# A Helical Minibinder on an HPt Domain

The surface covered by the binder was mostly helical, a patch of leucines, alanines and glycines accompanied by tyrosines and several glutamates. It belonged to an HPt domain-containing protein from Chromatiaceae, which the 79-residue minibinder met with two helices. All structures and effects on binding described here came from computation, and none was measured.

Target sequence: MSPNPVSQFDSLSARDEESALESAGDDAALAAELFEALIMGLPAEIESLRACLGESDWPGLAEYAHQTRGATRYCGVPALDAAIEALERAARASDPLRCSEGLAQVEVQVKRLVEP

Starting binder: SEQAAKEKKKKEVKAAISDFFVWGFNNSRMEMERRVRKLRRSGGSQAEIEEAIRVFEDRVAELTAWRERLFAGVDASLA

The two are predicted to dock like this:
């Protein structure tokens, strides 16, 4: 049995509120609204990533992952952001096993955010 | 100057909001395009395709209104 890969991202915080505040100009209400918008959009994003993986659409997978980073970089979500980056890199390498493991990790890190 | 620093920060925060909502628009567009493609391959009706487009258009309107509210908030708080 391979070790559980979850541990390489669990050392990163799920939520970094200081980073989120800095991106929002120290406006806590704005930081909260961007985070809520991210959370509201993630279910549809996960469905799209799963669809690309199931179709072996590596360019589509890379594009969806790349677009998600445009949002995660502003919301103080370092573990999720790192997991998305790893998934994007796996997709650009057209590596099916790494893509499957990467998406599983993205889903784990989303769960960390919504089920503290 | 202090005034110049505040204006620069306002622009940076608005750029972050803008970049964030580009993700929302693109994600919604790509999802609609994927749904339409699947409907066409499975023999879906024109009505089903038009509904998928309507759902996307409604989402765009929601995201636009949200983004504009956040822009107004930045203008008020960093004025």
């Amino acid at each position: 049995m391979s070790p559980n890969p979850v541990s390489q991202f669990d050392s990163l915080s799920a939520r970094d509120e200081e980073s989120a505040l800095e991106s929002a100009g120290d406006d806590a209400a704005l930081a909260a609204e961007l985070f809520e918008a991210l959370i509201m959009g993630l279910p549809a994003e996960i469905e799209s990533l799963r669809a690309c993986l199931g179709e072996s659409d590596w360019p589509g997978l890379a594009e969806y992952a790349h677009q998600t980073r445009g949002a995660t970089r502003y919301c103080g979500v370092p573990a999720l952001d790192a997991a998305i980056e790893a998934l994007e890199r796996a997709a650009r390498a057209s590596d099916p096993l790494r893509c499957s493991e990467g998406l599983a990790q993205v889903e784990v890190q989303v769960k960390r955010l919504v089920e503290p | 100057s202090e005034q110049a620093a505040k204006e620069k920060k306002k622009k940076e925060v608005k750029a972050a909001i803008s970049d964030f909502f580009v993700w929302g628009f693109n994600n919604s567009r790509m999802e609609m395009e994927r749904r339409v493609r699947k409907l066409r391959r499975s023999g879906g009706s024109q009505a089903e395709i038009e509904e998928a487009i309507r759902v996307f258009e409604d989402r765009v309107a929601e995201l636009t209104a949200w983004r504009e509210r956040l822009f107004a908030g930045v203008d008020a708080s960093l004025a």

Each variant was made from the best design so far, called the parent, and compared with it. Target residues are always labelled as such; all other residues, and all swaps, are the binder's.

## 1. F20Y

In essence, F20Y pushed predicted binding downward. Phe20, on the first helix, had occupied a nonpolar pocket formed by target Leu34, Ala37, Leu38, Ala71 and Cys75. The tyrosine variant could not be placed reliably, so its contacts were unknown, but the pocket may have offered neither room nor a partner for the hydroxyl. The parent was kept.

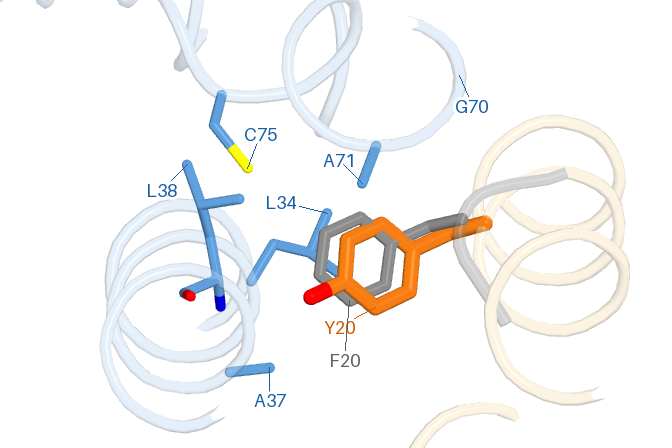
F20Y, with the old side chain in gray, the new one in orange, and target residues including Leu34, Leu38 and Cys75 in blue. The close-ups each come from a single predicted structure, whose polar contacts are dashed; the description keeps to bonds found in a majority of the models.

## 2. D19T/N26S

Introduced into this binder, D19T/N26S was a neutral change for computed binding. Thr19 gave up the aspartate's hydrogen bond to target Tyr74 but lay against target Gly70 and Tyr74, while Ser26 preserved the asparagine's hydrogen bond to target Gln67. Arg69 also lost its salt bridge to target Glu33. The small polar replacements apparently served well enough, but neither was carried forward.

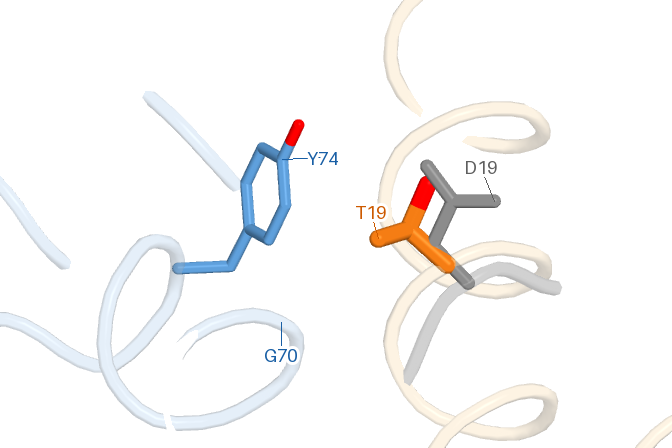
D19T beside target Gly70 and Tyr74.

## 3. E31Q/R69E

Following E31Q/R69E, the binder was predicted to bind about as strongly as before. Glu31 had hydrogen-bonded to target Ser48, whereas Gln31 reached the backbone of target Tyr64. On the second helix, reversing the charge at position 69 removed the salt bridge to target Glu33. That bridge had now vanished twice without net cost, suggesting a minor role. The parent stayed.

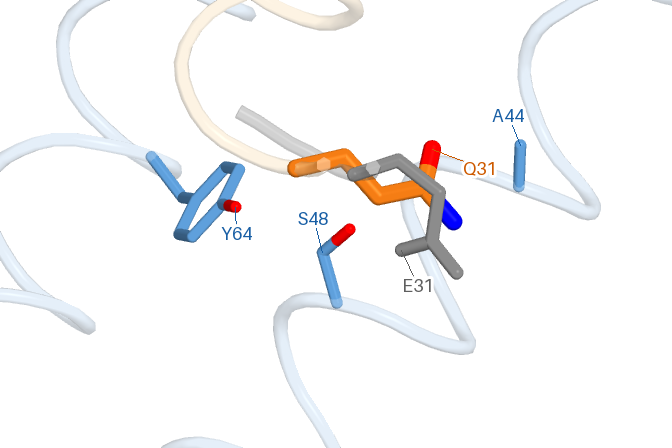
E31Q near target Ala44, Ser48 and Tyr64.

## 4. F20I/R59N

With F20I/R59N, modelled binding improved greatly over the parent. Ile20 kept the phenylalanine's contacts with target Leu34 and Ala71, left target Ala37, Leu38 and Cys75, and gained target Tyr74. Arg59 had only grazed target Met40 and Gly41, and Asn59 made no lasting contact.

Nearby, Trp23 gained contact with target Leu42 and a hydrogen bond to target Thr68, while Asn27 moved its hydrogen bond from target Glu45 to the backbone of target Gly41. A smaller residue at position 20 may have let the helix settle, although this variant did not separate the swaps. Both entered the new parent.

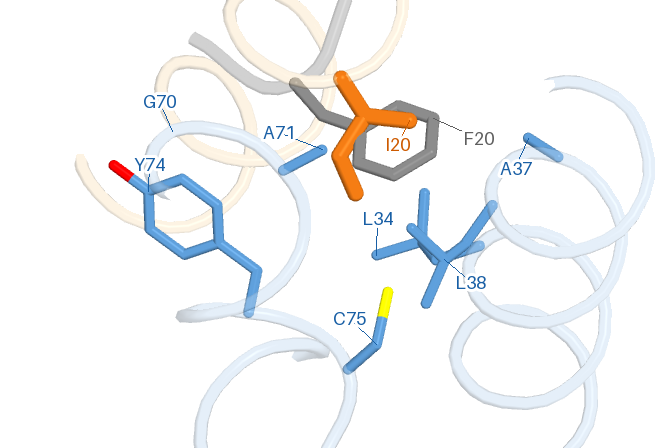
F20I among target Leu34, Ala37, Leu38, Ala71, Tyr74 and Cys75.

## 5. W23A/R34E

Against the parent, W23A/R34E was predicted to make a far poorer binder. Trp23 had spanned target Leu38, Gly41, Leu42, Glu45, Gln67, Thr68 and Ala71; alanine reached only target Gly41 and Glu45. Glu34 lost the arginine's hold on target Ser48, and the whole binder shifted. Removing the broad indole ring was a likely cause, though the charge reversal may have contributed. Both swaps were dropped.

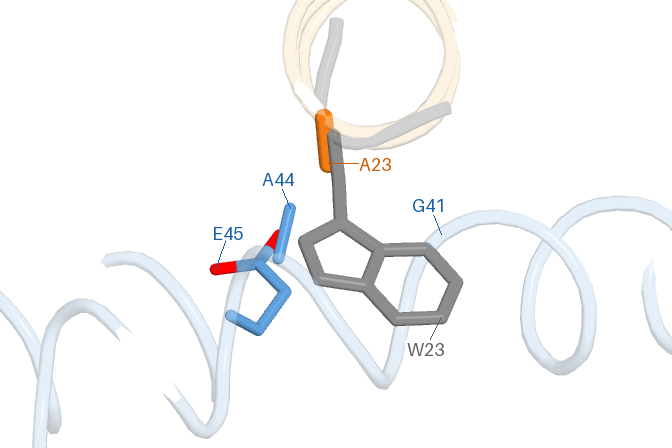
W23A near target Gly41, Ala44 and Glu45, with the old binder laid onto the new pose.

## 6. K9R/W23R

Put simply, K9R/W23R drove predicted binding sharply downward. In the parent, Lys9 had hydrogen-bonded to the backbone of target Glu22, and Trp23 to target Thr68. The variant yielded no dependable arrangement for comparison. A flexible, charged arginine plausibly made a poor substitute for a flat ring on this largely nonpolar surface, but its effect was not isolated. The parent was retained.

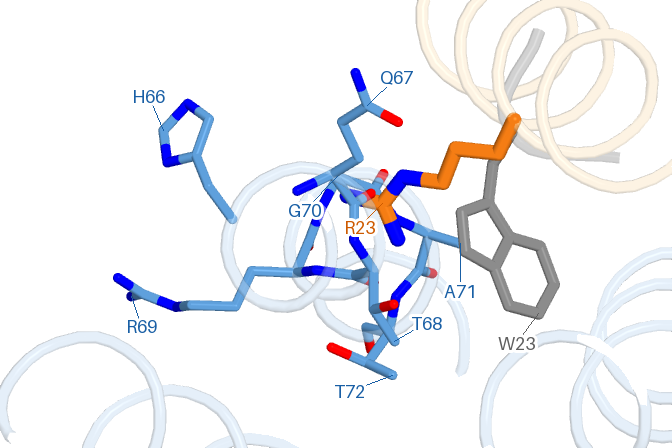
W23R laid onto the earlier design's pose, near target Gln67, Thr68 and Ala71.

## 7. V13K/A16S

Placed in this binder, V13K/A16S was neutral for modelled binding. Val13 had touched target Ala24; Lys13 instead lay along target Gly25 and Leu30 and formed a salt bridge with target Asp27. Ser16 traded the alanine's contact with target Tyr74 for a hydrogen bond to the backbone of target Ser23. Ile20 meanwhile lost target Leu34 and Tyr74, so polar gains may have offset lost packing. Neither swap was kept.

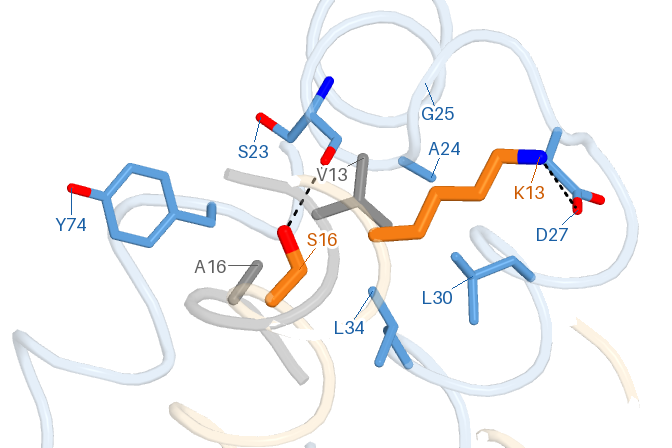
V13K and A16S with target Ser23, Ala24, Asp27, Leu30 and Tyr74.

## 8. I20V/R34M

After I20V/R34M, the binder was expected to bind more weakly. Valine, one carbon smaller than isoleucine, still met target Leu34 and Ala71 but no longer target Tyr74. Met34 rested on target Glu47, without the arginine's hydrogen bond to target Ser48. Either thinner packing or the missing polar link could have been responsible, and the parent stood.

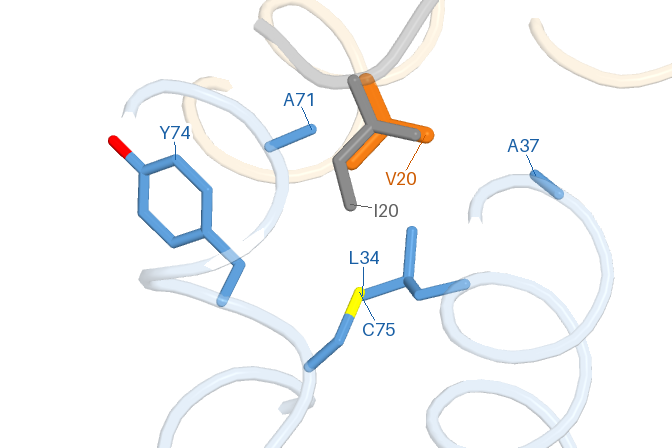
I20V with target Leu34, Ala71 and Tyr74.

## 9. A16Q/N27D

With A16Q/N27D, computed binding deteriorated severely relative to the parent. Gln16 kept the alanine's contact with target Tyr74 and added target Ser23. Asp27 lost the asparagine's hydrogen bond to the backbone of target Gly41 and put a negative charge beside target Glu45. Trp23 also parted from target Leu42, and Arg34 from target Ser48. Charge repulsion was a reasonable explanation, though bulk at position 16 could have shared the blame. The pair was discarded.

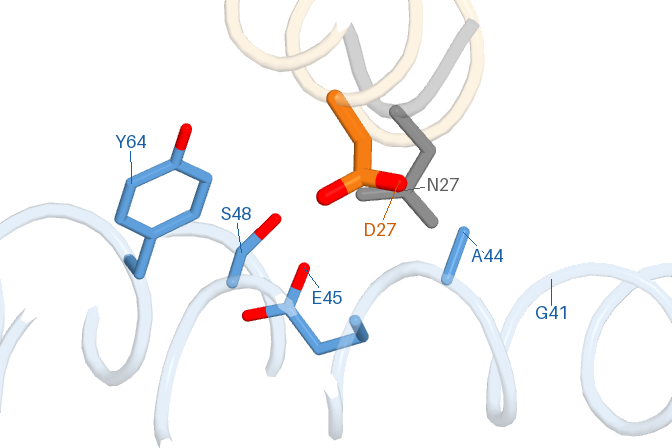
N27D near target Gly41, Ala44 and Glu45.

## 10. V22D

Compared with the parent, V22D was predicted to give a better binder. Neither valine nor aspartate at this first-helix position touched the target steadily, so the contacts did not explain the gain. A charged side chain may simply have suited a site likely to face water. Asp22 joined Ile20 and Asn59 in the new parent.

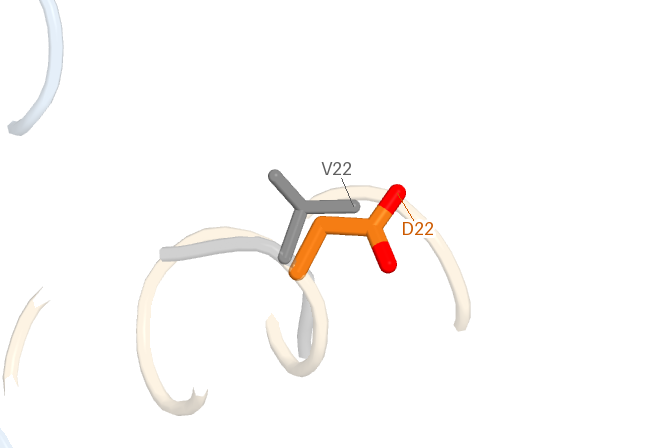
V22D, with no target residue close enough to be drawn.

## 11. A16L/E31R/W66Y

Overall, A16L/E31R/W66Y sent predicted binding steeply downward. Leu16 added target Ser23 and Leu34 to the alanine's contact with target Tyr74, but Asp19 and Ile20 both lost that tyrosine. Position 31 remained at the fringe of the interface. Tyr66 kept the tryptophan's hydrogen bond to target Glu33 and contact with target Ala37, but left target Glu36 and Met40. Crowding on one helix and reduced coverage on the other were both plausible costs. The parent was unchanged.

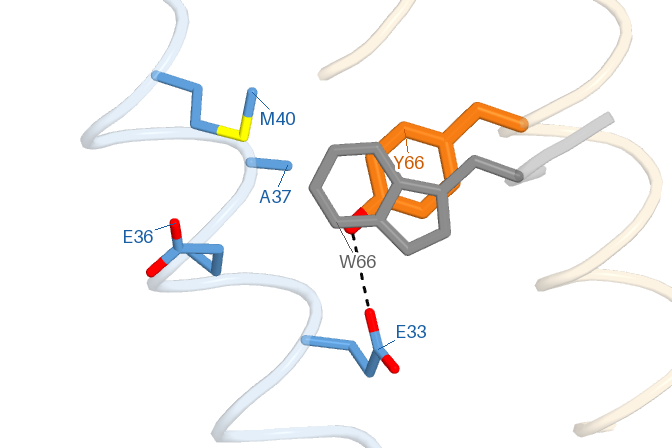
W66Y against target Glu33, Glu36, Ala37 and Met40.

## 12. I20F

Introduced alone, I20F was a setback for predicted binding. The restored ring regained target Ala37, Leu38 and Cys75 and left target Tyr74, while its neighbors lost ground: Phe21 separated from target Ala37, Trp23 from target Leu42, and Asn27 from the backbone of target Gly41. This reversal isolated the advantage of isoleucine and suggested that a larger residue could touch more of the pocket while seating the helix less well. Ile20 stayed.

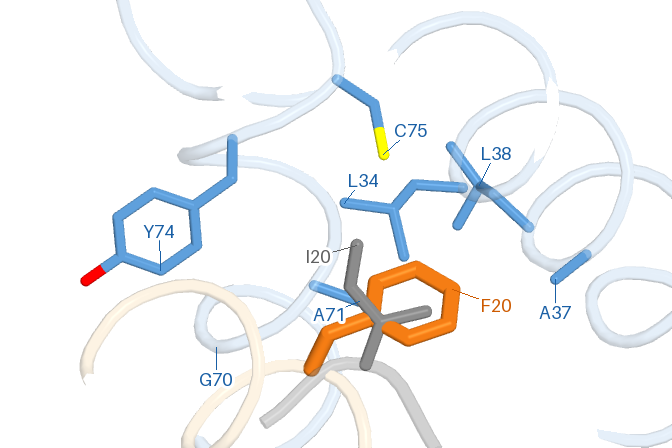
I20F among target Leu34, Ala37, Leu38, Ala71, Tyr74 and Cys75.

## 13. A16L/I20F

Following A16L/I20F, the binder was predicted to bind far more weakly. Phe20 made the same pocket contacts as in the preceding variant, and Phe21 and Trp23 again lost target Ala37 and Leu42, respectively. Leu16 reached target Ser23 as well as target Tyr74. The penalty exceeded that of I20F alone, implying an added cost from leucine, perhaps through crowding. Neither swap was adopted.

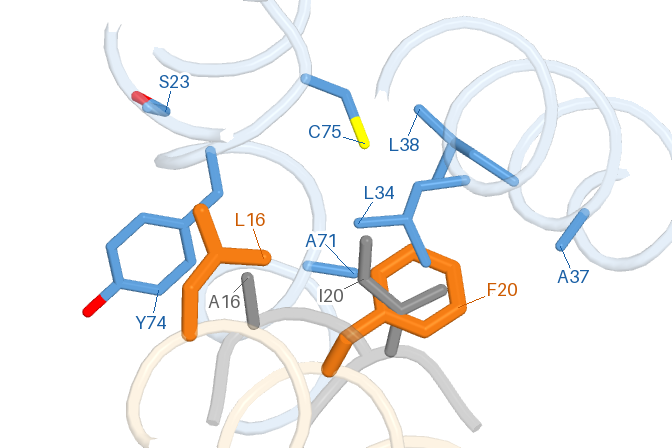
I20F and A16L with target Ser23, Leu34, Leu38 and Tyr74.

## 14. V13L/I20F/W66Y

With V13L/I20F/W66Y, modelled binding declined relative to the parent. Leu13 kept the valine's contact with target Ala24 and extended to target Leu30. Phe20 again took up the pocket as Phe21 lost target Ala37. Tyr66 hydrogen-bonded to both the side chain and backbone of target Glu33 but missed target Glu36 and Met40. Since I20F alone had fared similarly, the other swaps were hard to judge. All three were set aside.

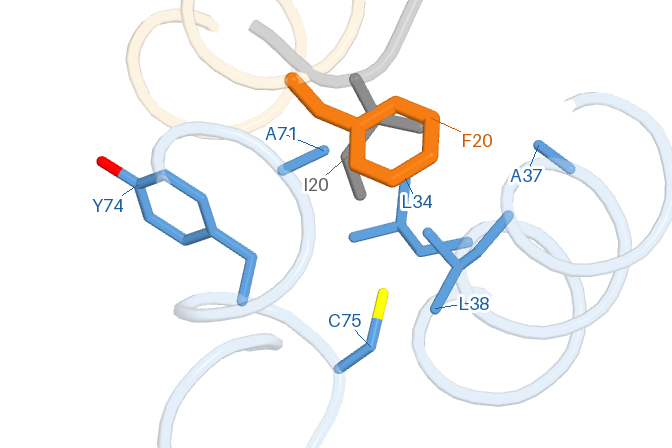
I20F beside target Leu34, Ala37, Leu38 and Cys75.

## 15. D19F/I20M

Against the parent, D19F/I20M was predicted to leave a much poorer binder. Phe19 still touched target Tyr74 but could not supply the aspartate's hydrogen bond. Met20 left that tyrosine and reached target Ala37, Leu38 and Cys75, as phenylalanine had. Once more Phe21 lost target Ala37 and Asn27 lost target Gly41. Longer reach at position 20 may have compounded the loss of a polar contact. The parent remained.

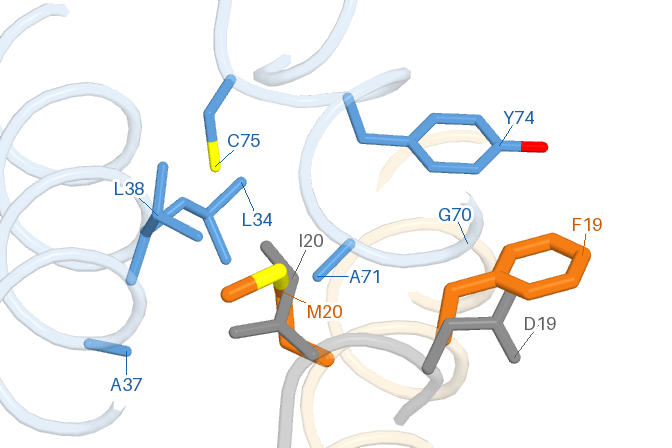
I20M and D19F with target Ala37, Leu38, Tyr74 and Cys75.

## 16. V13L/N27S/M30K

Taken together, V13L/N27S/M30K pushed predicted binding upward. Leu13 touched target Leu30 in addition to target Ala24. Ser27 hydrogen-bonded to target Glu45, where asparagine had used the backbone of target Gly41. Lys30 preserved the methionine's contact with target Tyr64, added target Ser48, and formed a salt bridge with target Glu45. Ile20 also gained target Ala37.

Fuller nonpolar packing, together with a hydroxyl and a positive charge facing the carboxylate, offered a likely explanation, although no single swap could be credited. All three passed into the new parent.

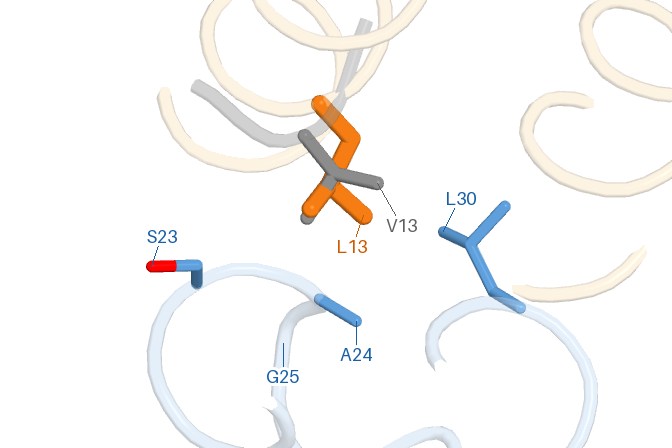
V13L near target Ser23, Ala24, Gly25 and Leu30.

## 17. F21V

Introduced into this binder, F21V was a major setback for computed binding. Phe21 had rested on target Ala37, whereas valine made no consistent contact. The losses spread: Ile20 also left target Ala37, Ser27 stopped lying against target Glu45, and Lys30 lost its salt bridge. The return of the bridge between Arg69 and target Glu33 did not compensate. The ring apparently helped position the whole helix, and it was retained.

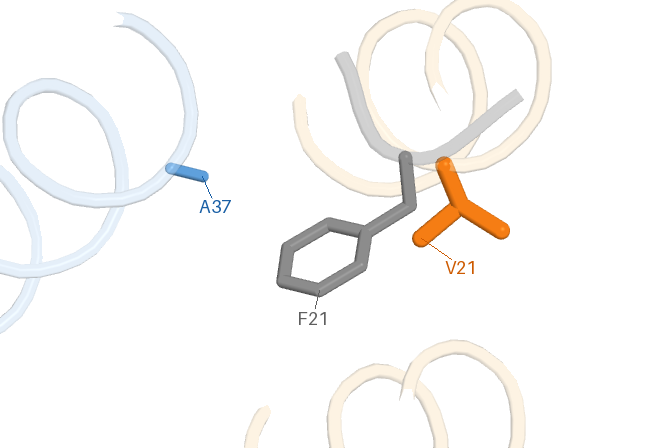
F21V beside target Ala37.

## 18. L13A/R34F/L70A

After L13A/R34F/L70A, the binder was expected to bind much more weakly. Ala13 lost target Ala24 and merely brushed target Leu30, while Ala70 gave up the leucine's contacts with target Leu30 and Glu33. Phe34 touched target Ala51 in place of target Glu47 and Ser48, forfeiting the arginine's hydrogen bond. Elsewhere, Trp23 lost its bond to target Thr68. Both ends of the interface had probably loosened, and the parent was kept.

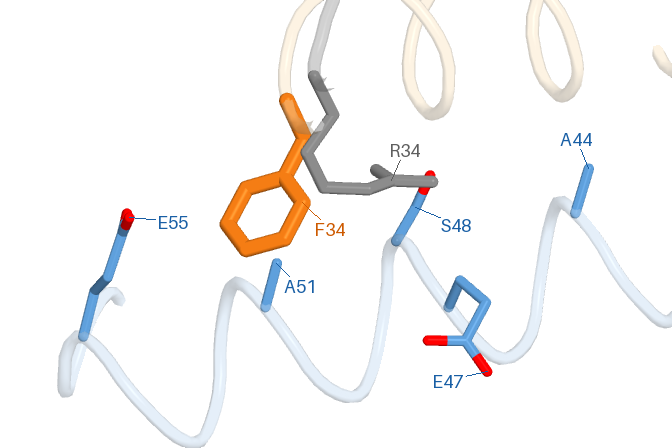
R34F near target Glu47, Ser48 and Ala51.

## 19. D19M/I20Y/S27K

With D19M/I20Y/S27K, predicted binding fell far below that of the parent. Asp19 and Ser27 had hydrogen-bonded to target Tyr74 and Glu45, respectively, with Ile20 in the nonpolar pocket. No trustworthy placement emerged to show the new contacts. Tyrosine at position 20 was a suspect, having also prevented reliable placement in the first variant, but the other swaps could have added to the loss. None was carried forward.

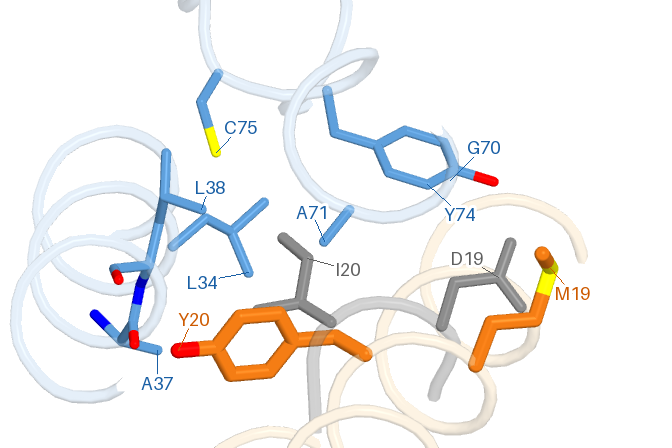
I20Y and D19M laid onto the earlier design's pose, near target Leu34, Leu38, Ala71 and Tyr74.

## The best design and what the target favored

Variant 16 was the best overall. It carried V13L/F20I/V22D/N27S/M30K/R59N, had a confidently modelled interface, and was predicted to bind far better than the start.

Final binder: SEQAAKEKKKKELKAAISDIFDWGFNSSRKEMERRVRKLRRSGGSQAEIEEAIRVFEDNVAELTAWRERLFAGVDASLA

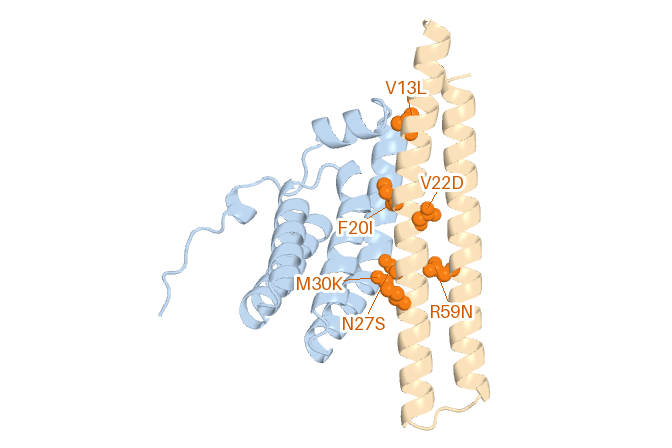
The final complex, with the target in pale blue, the binder in pale orange, and side chains that differ from the start as orange spheres.

The predictions favored a nonpolar center of closely matched size: a medium, branched isoleucine at position 20, the ring of Phe21 on target Ala37, and Trp23 spread across the site with a hydrogen bond to target Thr68. Small residues suited position 16. Leu13 and Leu70 covered target Leu30, and Trp66 covered target Ala37 and Met40, although these positions, like 23, were changed only in combination.

Around that center, the preferred design paired Asp19 with target Tyr74, Ser27 and Lys30 with target Glu45, and Arg34 with target Ser48. Away from the contacts, aspartate was favored over valine at position 22. The predictions argued against phenylalanine or tyrosine at position 20, bulk at 16 and trimming the ring at 21. Combined swaps also cautioned against methionine or valine at 20, replacing Trp23, and placing a negative charge beside target Glu45.